Interviewer: A lone cysteine sits in the mostly helical site on our target, the KEOPS complex Pcc1-like subunit from Candidatus Woesearchaeota.

The target sequence is: MIYSAKIRIYKNPSIIYKCFSSESKNLKTDRSSYTIKKSKDYVEFDIKANDSVALRATINSITKLLTVYEKIEGLKK

The starting nanobody is: QLQLVESGGGLVQAGGSMRLSCAASRNVRLPLMGWHRQAPGKQRELVAKIFFELTYYADSVKGRFTISRDNTKNTVYLQMNSLKVEDTAVYYCAAQDFMREADYWGQGTQVTVSS

What do we know about the pair?

Designer: Every structure and outcome here is a computed prediction, untested by experiment. The starting nanobody has no reliable placement on the target. Each change modifies the best nanobody so far, the parent, and numbering runs sequentially along each chain.

Interviewer: What does T55Y/Y56M/M99L do, across the CDR2 and CDR3 loops?

Designer: It is predicted to weaken binding, so the start remains the parent. Neither version docks convincingly, which leaves no contacts to explain the difference.

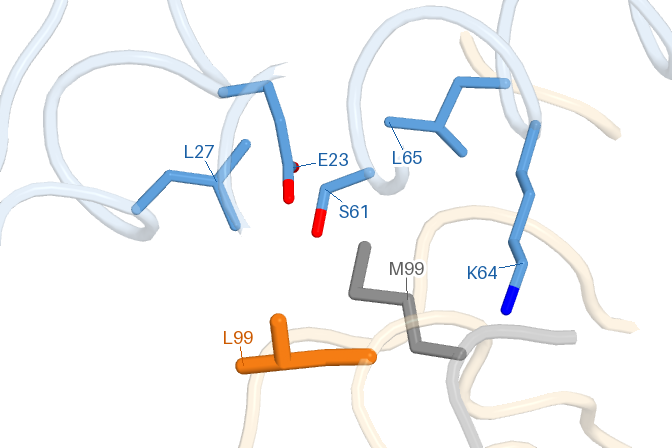
M99L is shown near target Ser61, Lys64 and Leu65, with the old side chain gray, the new one orange and target residues blue. The close-ups each come from a single predicted structure, whose polar contacts are dashed; only those that persist from model to model count as bonds in the text.

Interviewer: And P31L/L54F/T55A, in CDR1 and CDR2?

Designer: Predicted binding is about the same, and the parent stays. This design does find a position, with Phe54 against target Ile15, Cys19, Tyr69 and Ile72. Ala55 grazes target Lys76, while Leu31 has no consistent partner.

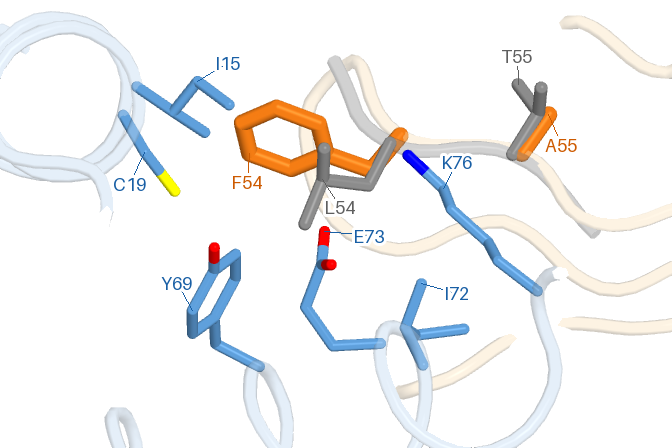
L54F/T55A is shown with target Ile15, Cys19, Tyr69, Ile72 and Lys76.

Interviewer: What about F51Y, in CDR2?

Designer: It is predicted to strengthen binding and becomes the parent. The previously unplaced nanobody now sets Tyr51 among target Phe20, Val68, Tyr69 and Ile72, with a hydrogen bond to the backbone of target Leu65. Only a hydroxyl is added, so that bond probably fixes the ring's position within this hydrophobic patch.

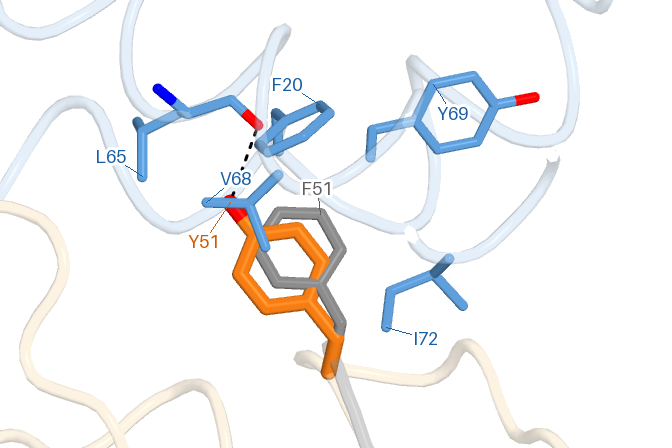
F51Y is shown with target Phe20, Leu65, Val68, Tyr69 and Ile72.

Interviewer: How does E53Y/F98P/M99L fare, spanning CDR2 and CDR3?

Designer: It is a better predicted binder, and all three changes carry forward. Leu99 keeps methionine's contacts with target Ser61 and Leu65 and adds target Lys64, including a backbone hydrogen bond. Pro98 retains target Val68 but gives up Lys64. Glu53's salt bridge to target Lys18 goes, and Tyr53 has no stable partner here. Proline may stiffen CDR3 helpfully, but this comparison cannot divide the credit.

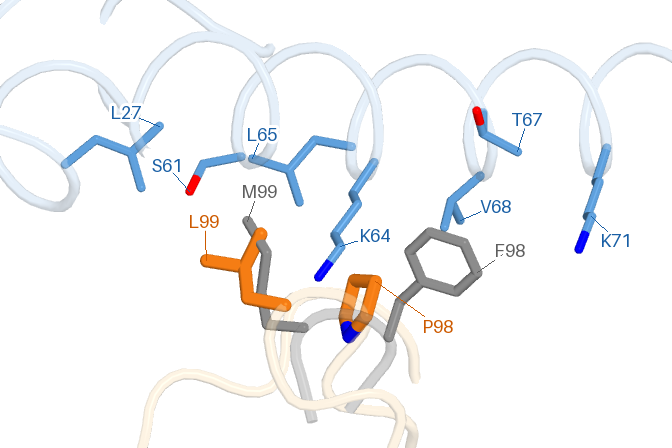
F98P/M99L appears beside target Ser61, Lys64, Leu65 and Val68.

Interviewer: What happens with F52L, in CDR2?

Designer: It is predicted to weaken binding sharply, so Phe52 stays. Both side chains rest against target Cys19 and Glu23, so the contacts don't explain the drop. Perhaps the broad ring covers that surface more fully.

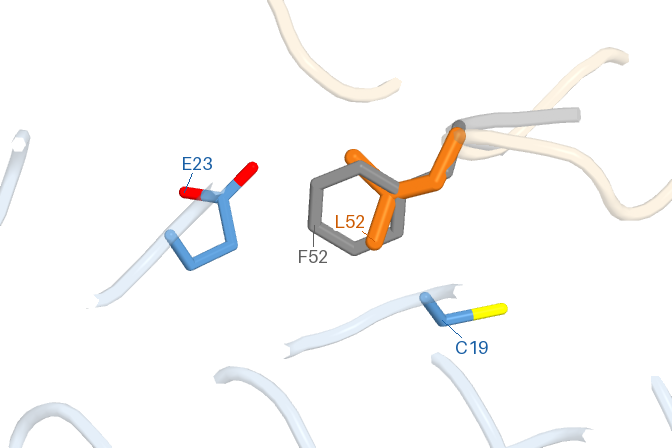
F52L is drawn with target Cys19 and Glu23.

Interviewer: And K49L, at the start of CDR2?

Designer: That gives a better predicted binder and a new parent. Lysine and leucine both only brush target Ile72 and Leu75, so no new contact accounts for it. Removing a charge beside hydrophobic residues plausibly lowers the cost of shedding water.

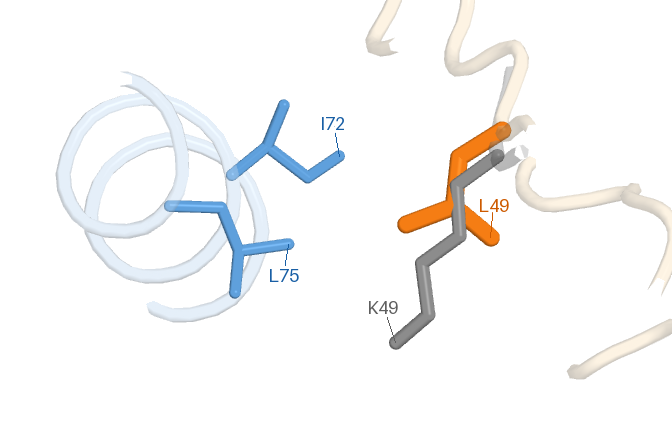
K49L is shown beside target Ile72 and Leu75.

Interviewer: What comes of R29N/Y51W/L54K, in CDR1 and CDR2?

Designer: A far poorer predicted binder, which is discarded. In the parent, Arg29 forms a salt bridge with target Glu23, Tyr51 makes its hydrogen bond, and Leu54 lies against target Cys19 and Tyr69. Now there is no dependable docking. The lost charge, the bulkier ring or the lysine facing a nonpolar patch could each be responsible.

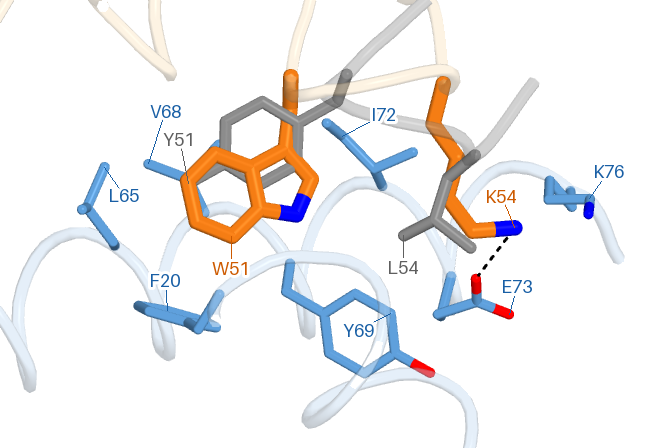
Y51W/L54K is drawn with target Phe20, Leu65, Val68, Tyr69 and Ile72.

Interviewer: What does E101D do in CDR3?

Designer: It leaves predicted binding essentially unchanged and isn't adopted. Glu101 forms a salt bridge with target Lys64, which the shorter aspartate hardly reaches. That suggests the bridge contributes little in this parent.

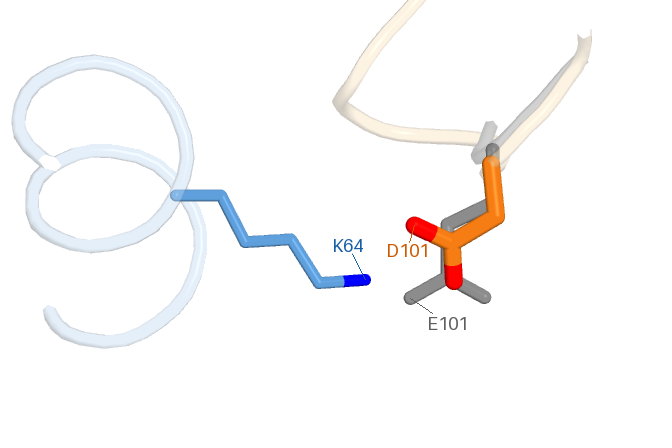
E101D appears with target Lys64.

Interviewer: And the combination P31A/Q96T/E101D, in CDR1 and CDR3?

Designer: This design is predicted to strengthen binding and takes over as parent. Position 31 has no lasting contact before or after, Thr96 loses glutamine's faint touch on target Val68, and Asp101 keeps the salt bridge this time. Elsewhere, Arg29 and Leu30 settle against target Glu23, and Leu32 against target Val68, while some other contacts lapse. The benefit may come indirectly, through loop shape.

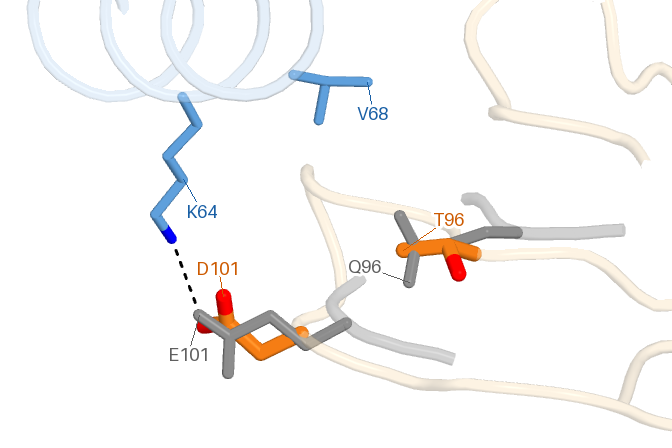
Q96T/E101D is shown with target Lys64 and Val68.

Interviewer: What if Y53E restores the original CDR2 glutamate?

Designer: Binding is predicted to weaken, so tyrosine remains. In this parent, Tyr53 lies across target Lys18 and Cys19. Glutamate meets only Lys18, without a salt bridge, and Leu49 also slips off target Ile72. Covering this surface seems to matter more than offering an opposite charge.

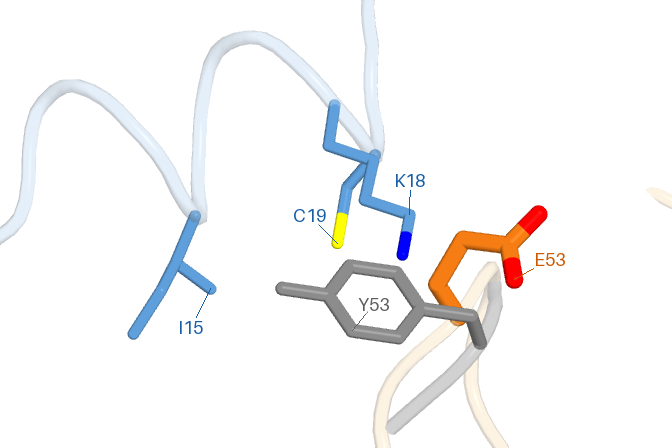
Y53E is drawn beside target Ile15, Lys18 and Cys19.

Interviewer: How about L32V/P98L/D101Y, in CDR1 and CDR3?

Designer: It is a much poorer predicted binder, and the parent stands. There, Leu32 contacts target Val68 and Ile72, Pro98 contacts target Lys64 and Val68, and Asp101 pairs with that lysine. With all three replaced, the nanobody has no credible placement, and no single change can be blamed.

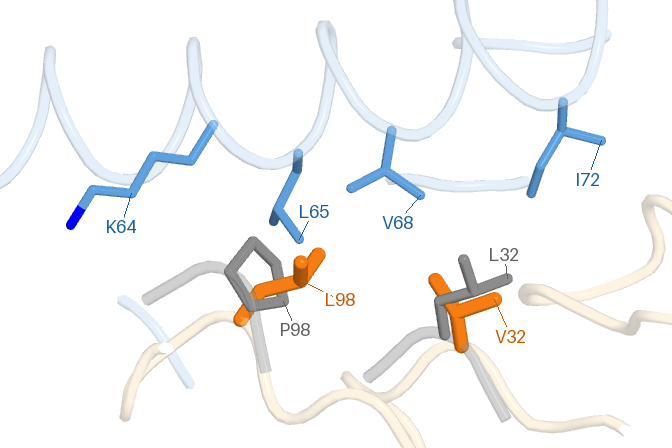
L32V/P98L appears with target Lys64, Leu65, Val68 and Ile72.

Interviewer: And L49W/Y53D/Y56M, all within CDR2?

Designer: Together they are predicted to weaken binding greatly, and none is kept. Trp49 meets target Ile72 as leucine does, but Asp53 only skims target Lys18, Cys19 and Ser22, and Met56 loses tyrosine's contact with target Leu75. Leu99 also leaves target Leu65. Losing both tyrosine rings is a plausible cause, though tryptophan's bulk may contribute.

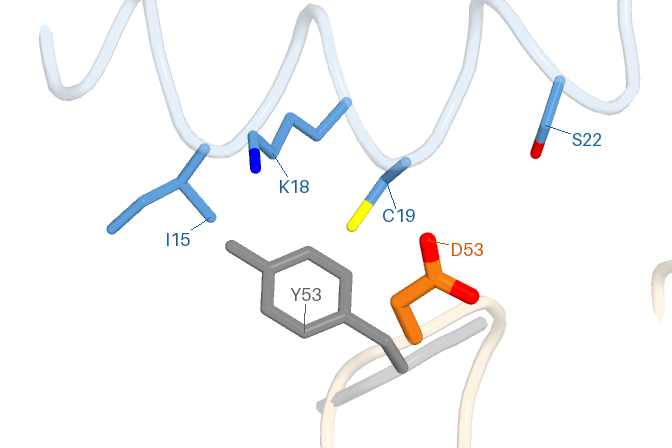
Y53D is shown near target Lys18, Cys19 and Ser22.

Interviewer: R29K/Y53A/L99G involves all three loops. What follows?

Designer: A far poorer predicted binder, so the parent is unchanged. Lys29 lies against target Asn26 and lacks arginine's salt bridge to target Glu23. Ala53 scarcely reaches target Lys18 and Cys19, and Gly99 gives up target Ser61 and Leu65. Tyr51 and Phe52 gain contacts, apparently too little to compensate.

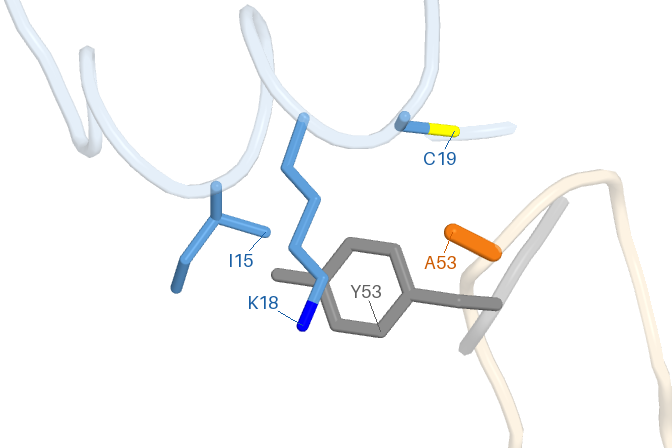
Y53A is drawn with target Ile15, Lys18 and Cys19.

Interviewer: What about L32I/L49Y/Y51M, in CDR1 and CDR2?

Designer: It is predicted to weaken binding severely and is set aside. All three parent residues converge on target Ile72, whereas this design has no trustworthy position. Methionine cannot reproduce Tyr51's hydroxyl bond, although reshaping its neighbours could also disrupt the cluster.

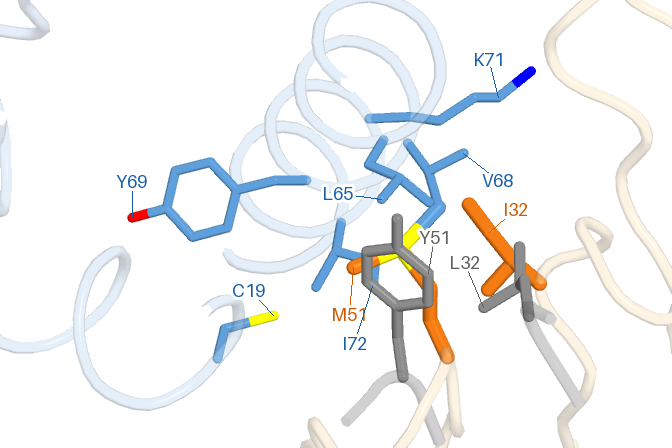
L32I/Y51M appears beside target Leu65, Val68, Tyr69 and Ile72.

Interviewer: How does P98Y fare, in CDR3?

Designer: It is a poorer predicted binder, so proline stays. Tyrosine keeps the contact with target Val68 and adds a hydrogen bond to target Lys71, but loses target Lys64. The new bond may not repay the loss of proline's compact fit and backbone restraint.

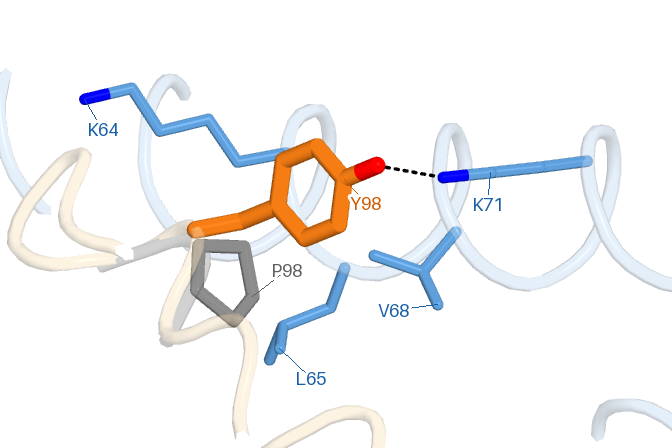
P98Y is shown with target Lys64, Val68 and Lys71.

Interviewer: And Y56F, in CDR2?

Designer: Predicted binding holds about level, and the parent keeps Tyr56. Either ring leans on target Leu75, so this hydroxyl appears dispensable.

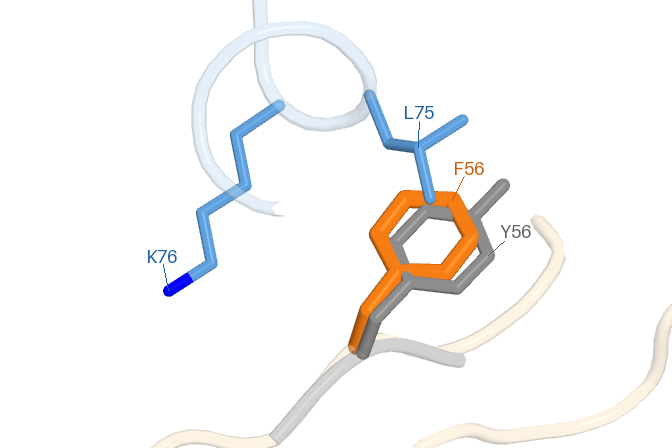
Y56F is drawn beside target Leu75 and Lys76.

Interviewer: What does L54W do in the same loop?

Designer: It is predicted to weaken binding substantially and is dropped. Tryptophan meets target Ile15, Cys19 and Tyr69 just as leucine does, but Leu49 loses target Ile72. The large indole may push the neighbouring interface out of position.

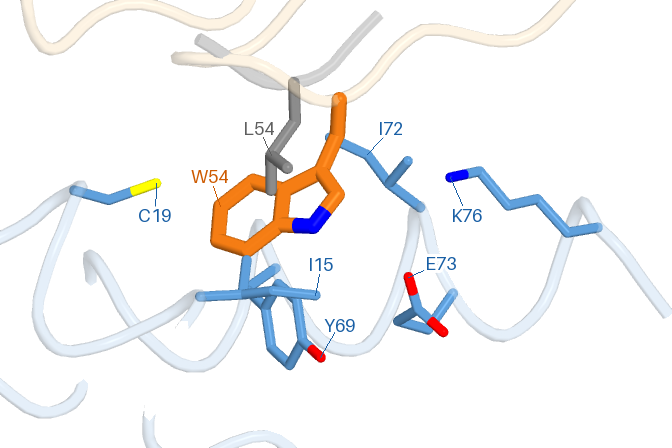
L54W appears with target Ile15, Cys19, Tyr69 and Ile72.

Interviewer: And Y51L, also in CDR2?

Designer: That is a much poorer predicted binder, so Tyr51 stays. Leucine still touches target Val68, Tyr69 and Ile72, but the hydrogen bond to target Leu65 disappears. Leu32 and Leu49 lose their hold on that helix too, suggesting that tyrosine positions the surrounding cluster.

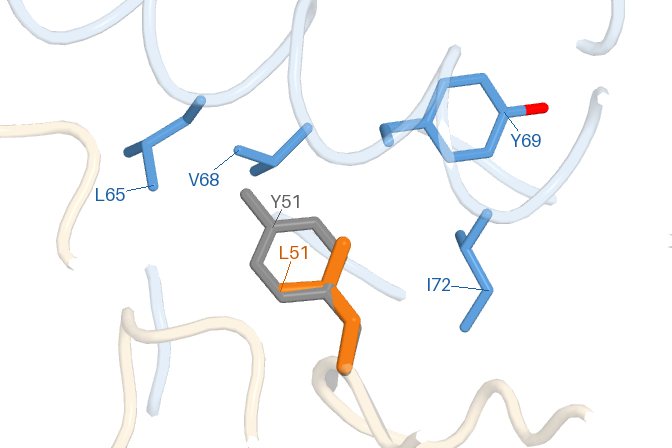
Y51L is shown with target Leu65, Val68, Tyr69 and Ile72.

Interviewer: Which design is best overall?

Designer: The one carrying P31A/K49L/F51Y/E53Y/Q96T/F98P/M99L/E101D. It is a far better predicted binder than the start, with a confidently modelled interface.

Its sequence is: QLQLVESGGGLVQAGGSMRLSCAASRNVRLALMGWHRQAPGKQRELVALIYFYLTYYADSVKGRFTISRDNTKNTVYLQMNSLKVEDTAVYYCAATDPLRDADYWGQGTQVTVSS

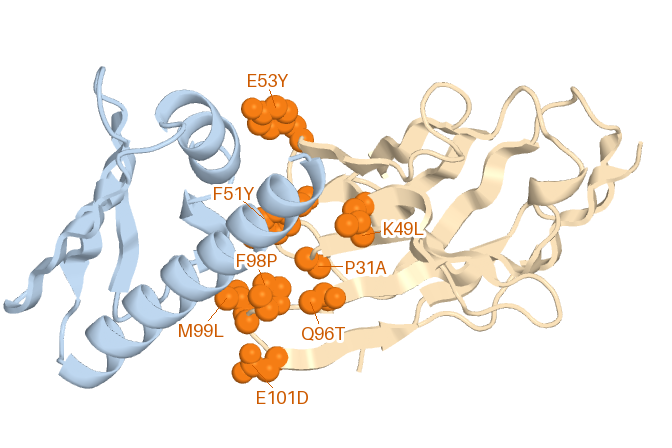
The whole final complex shows the target in pale blue, the binder in pale orange and side chains that differ from the start as orange spheres.

Interviewer: So what does this target want from a binder?

Designer: The predictions favor an aromatic, hydrophobic CDR2 built around Tyr51, which nestles among target Val68, Tyr69 and Ile72 and hydrogen bonds to the backbone of target Leu65. Around target Cys19, they favor rings at binder positions 52 and 53 and leucine at 54. Leu32 and Leu49 flank target Ile72, while either tyrosine or phenylalanine at 56 covers target Leu75.

In CDR3, Pro98 and Leu99 fit along the target helix from Ser61 to Val68. Arg29 pairs with target Glu23 and Asp101 with target Lys64, though neither bridge is shown to be essential.

Single changes argue against removing Tyr51's hydroxyl or ring, and against leucine at 52, glutamate at 53, tryptophan at 54, lysine at 49 or tyrosine at 98. The predictions favor close hydrophobic fit around that anchoring tyrosine over simply adding bulk.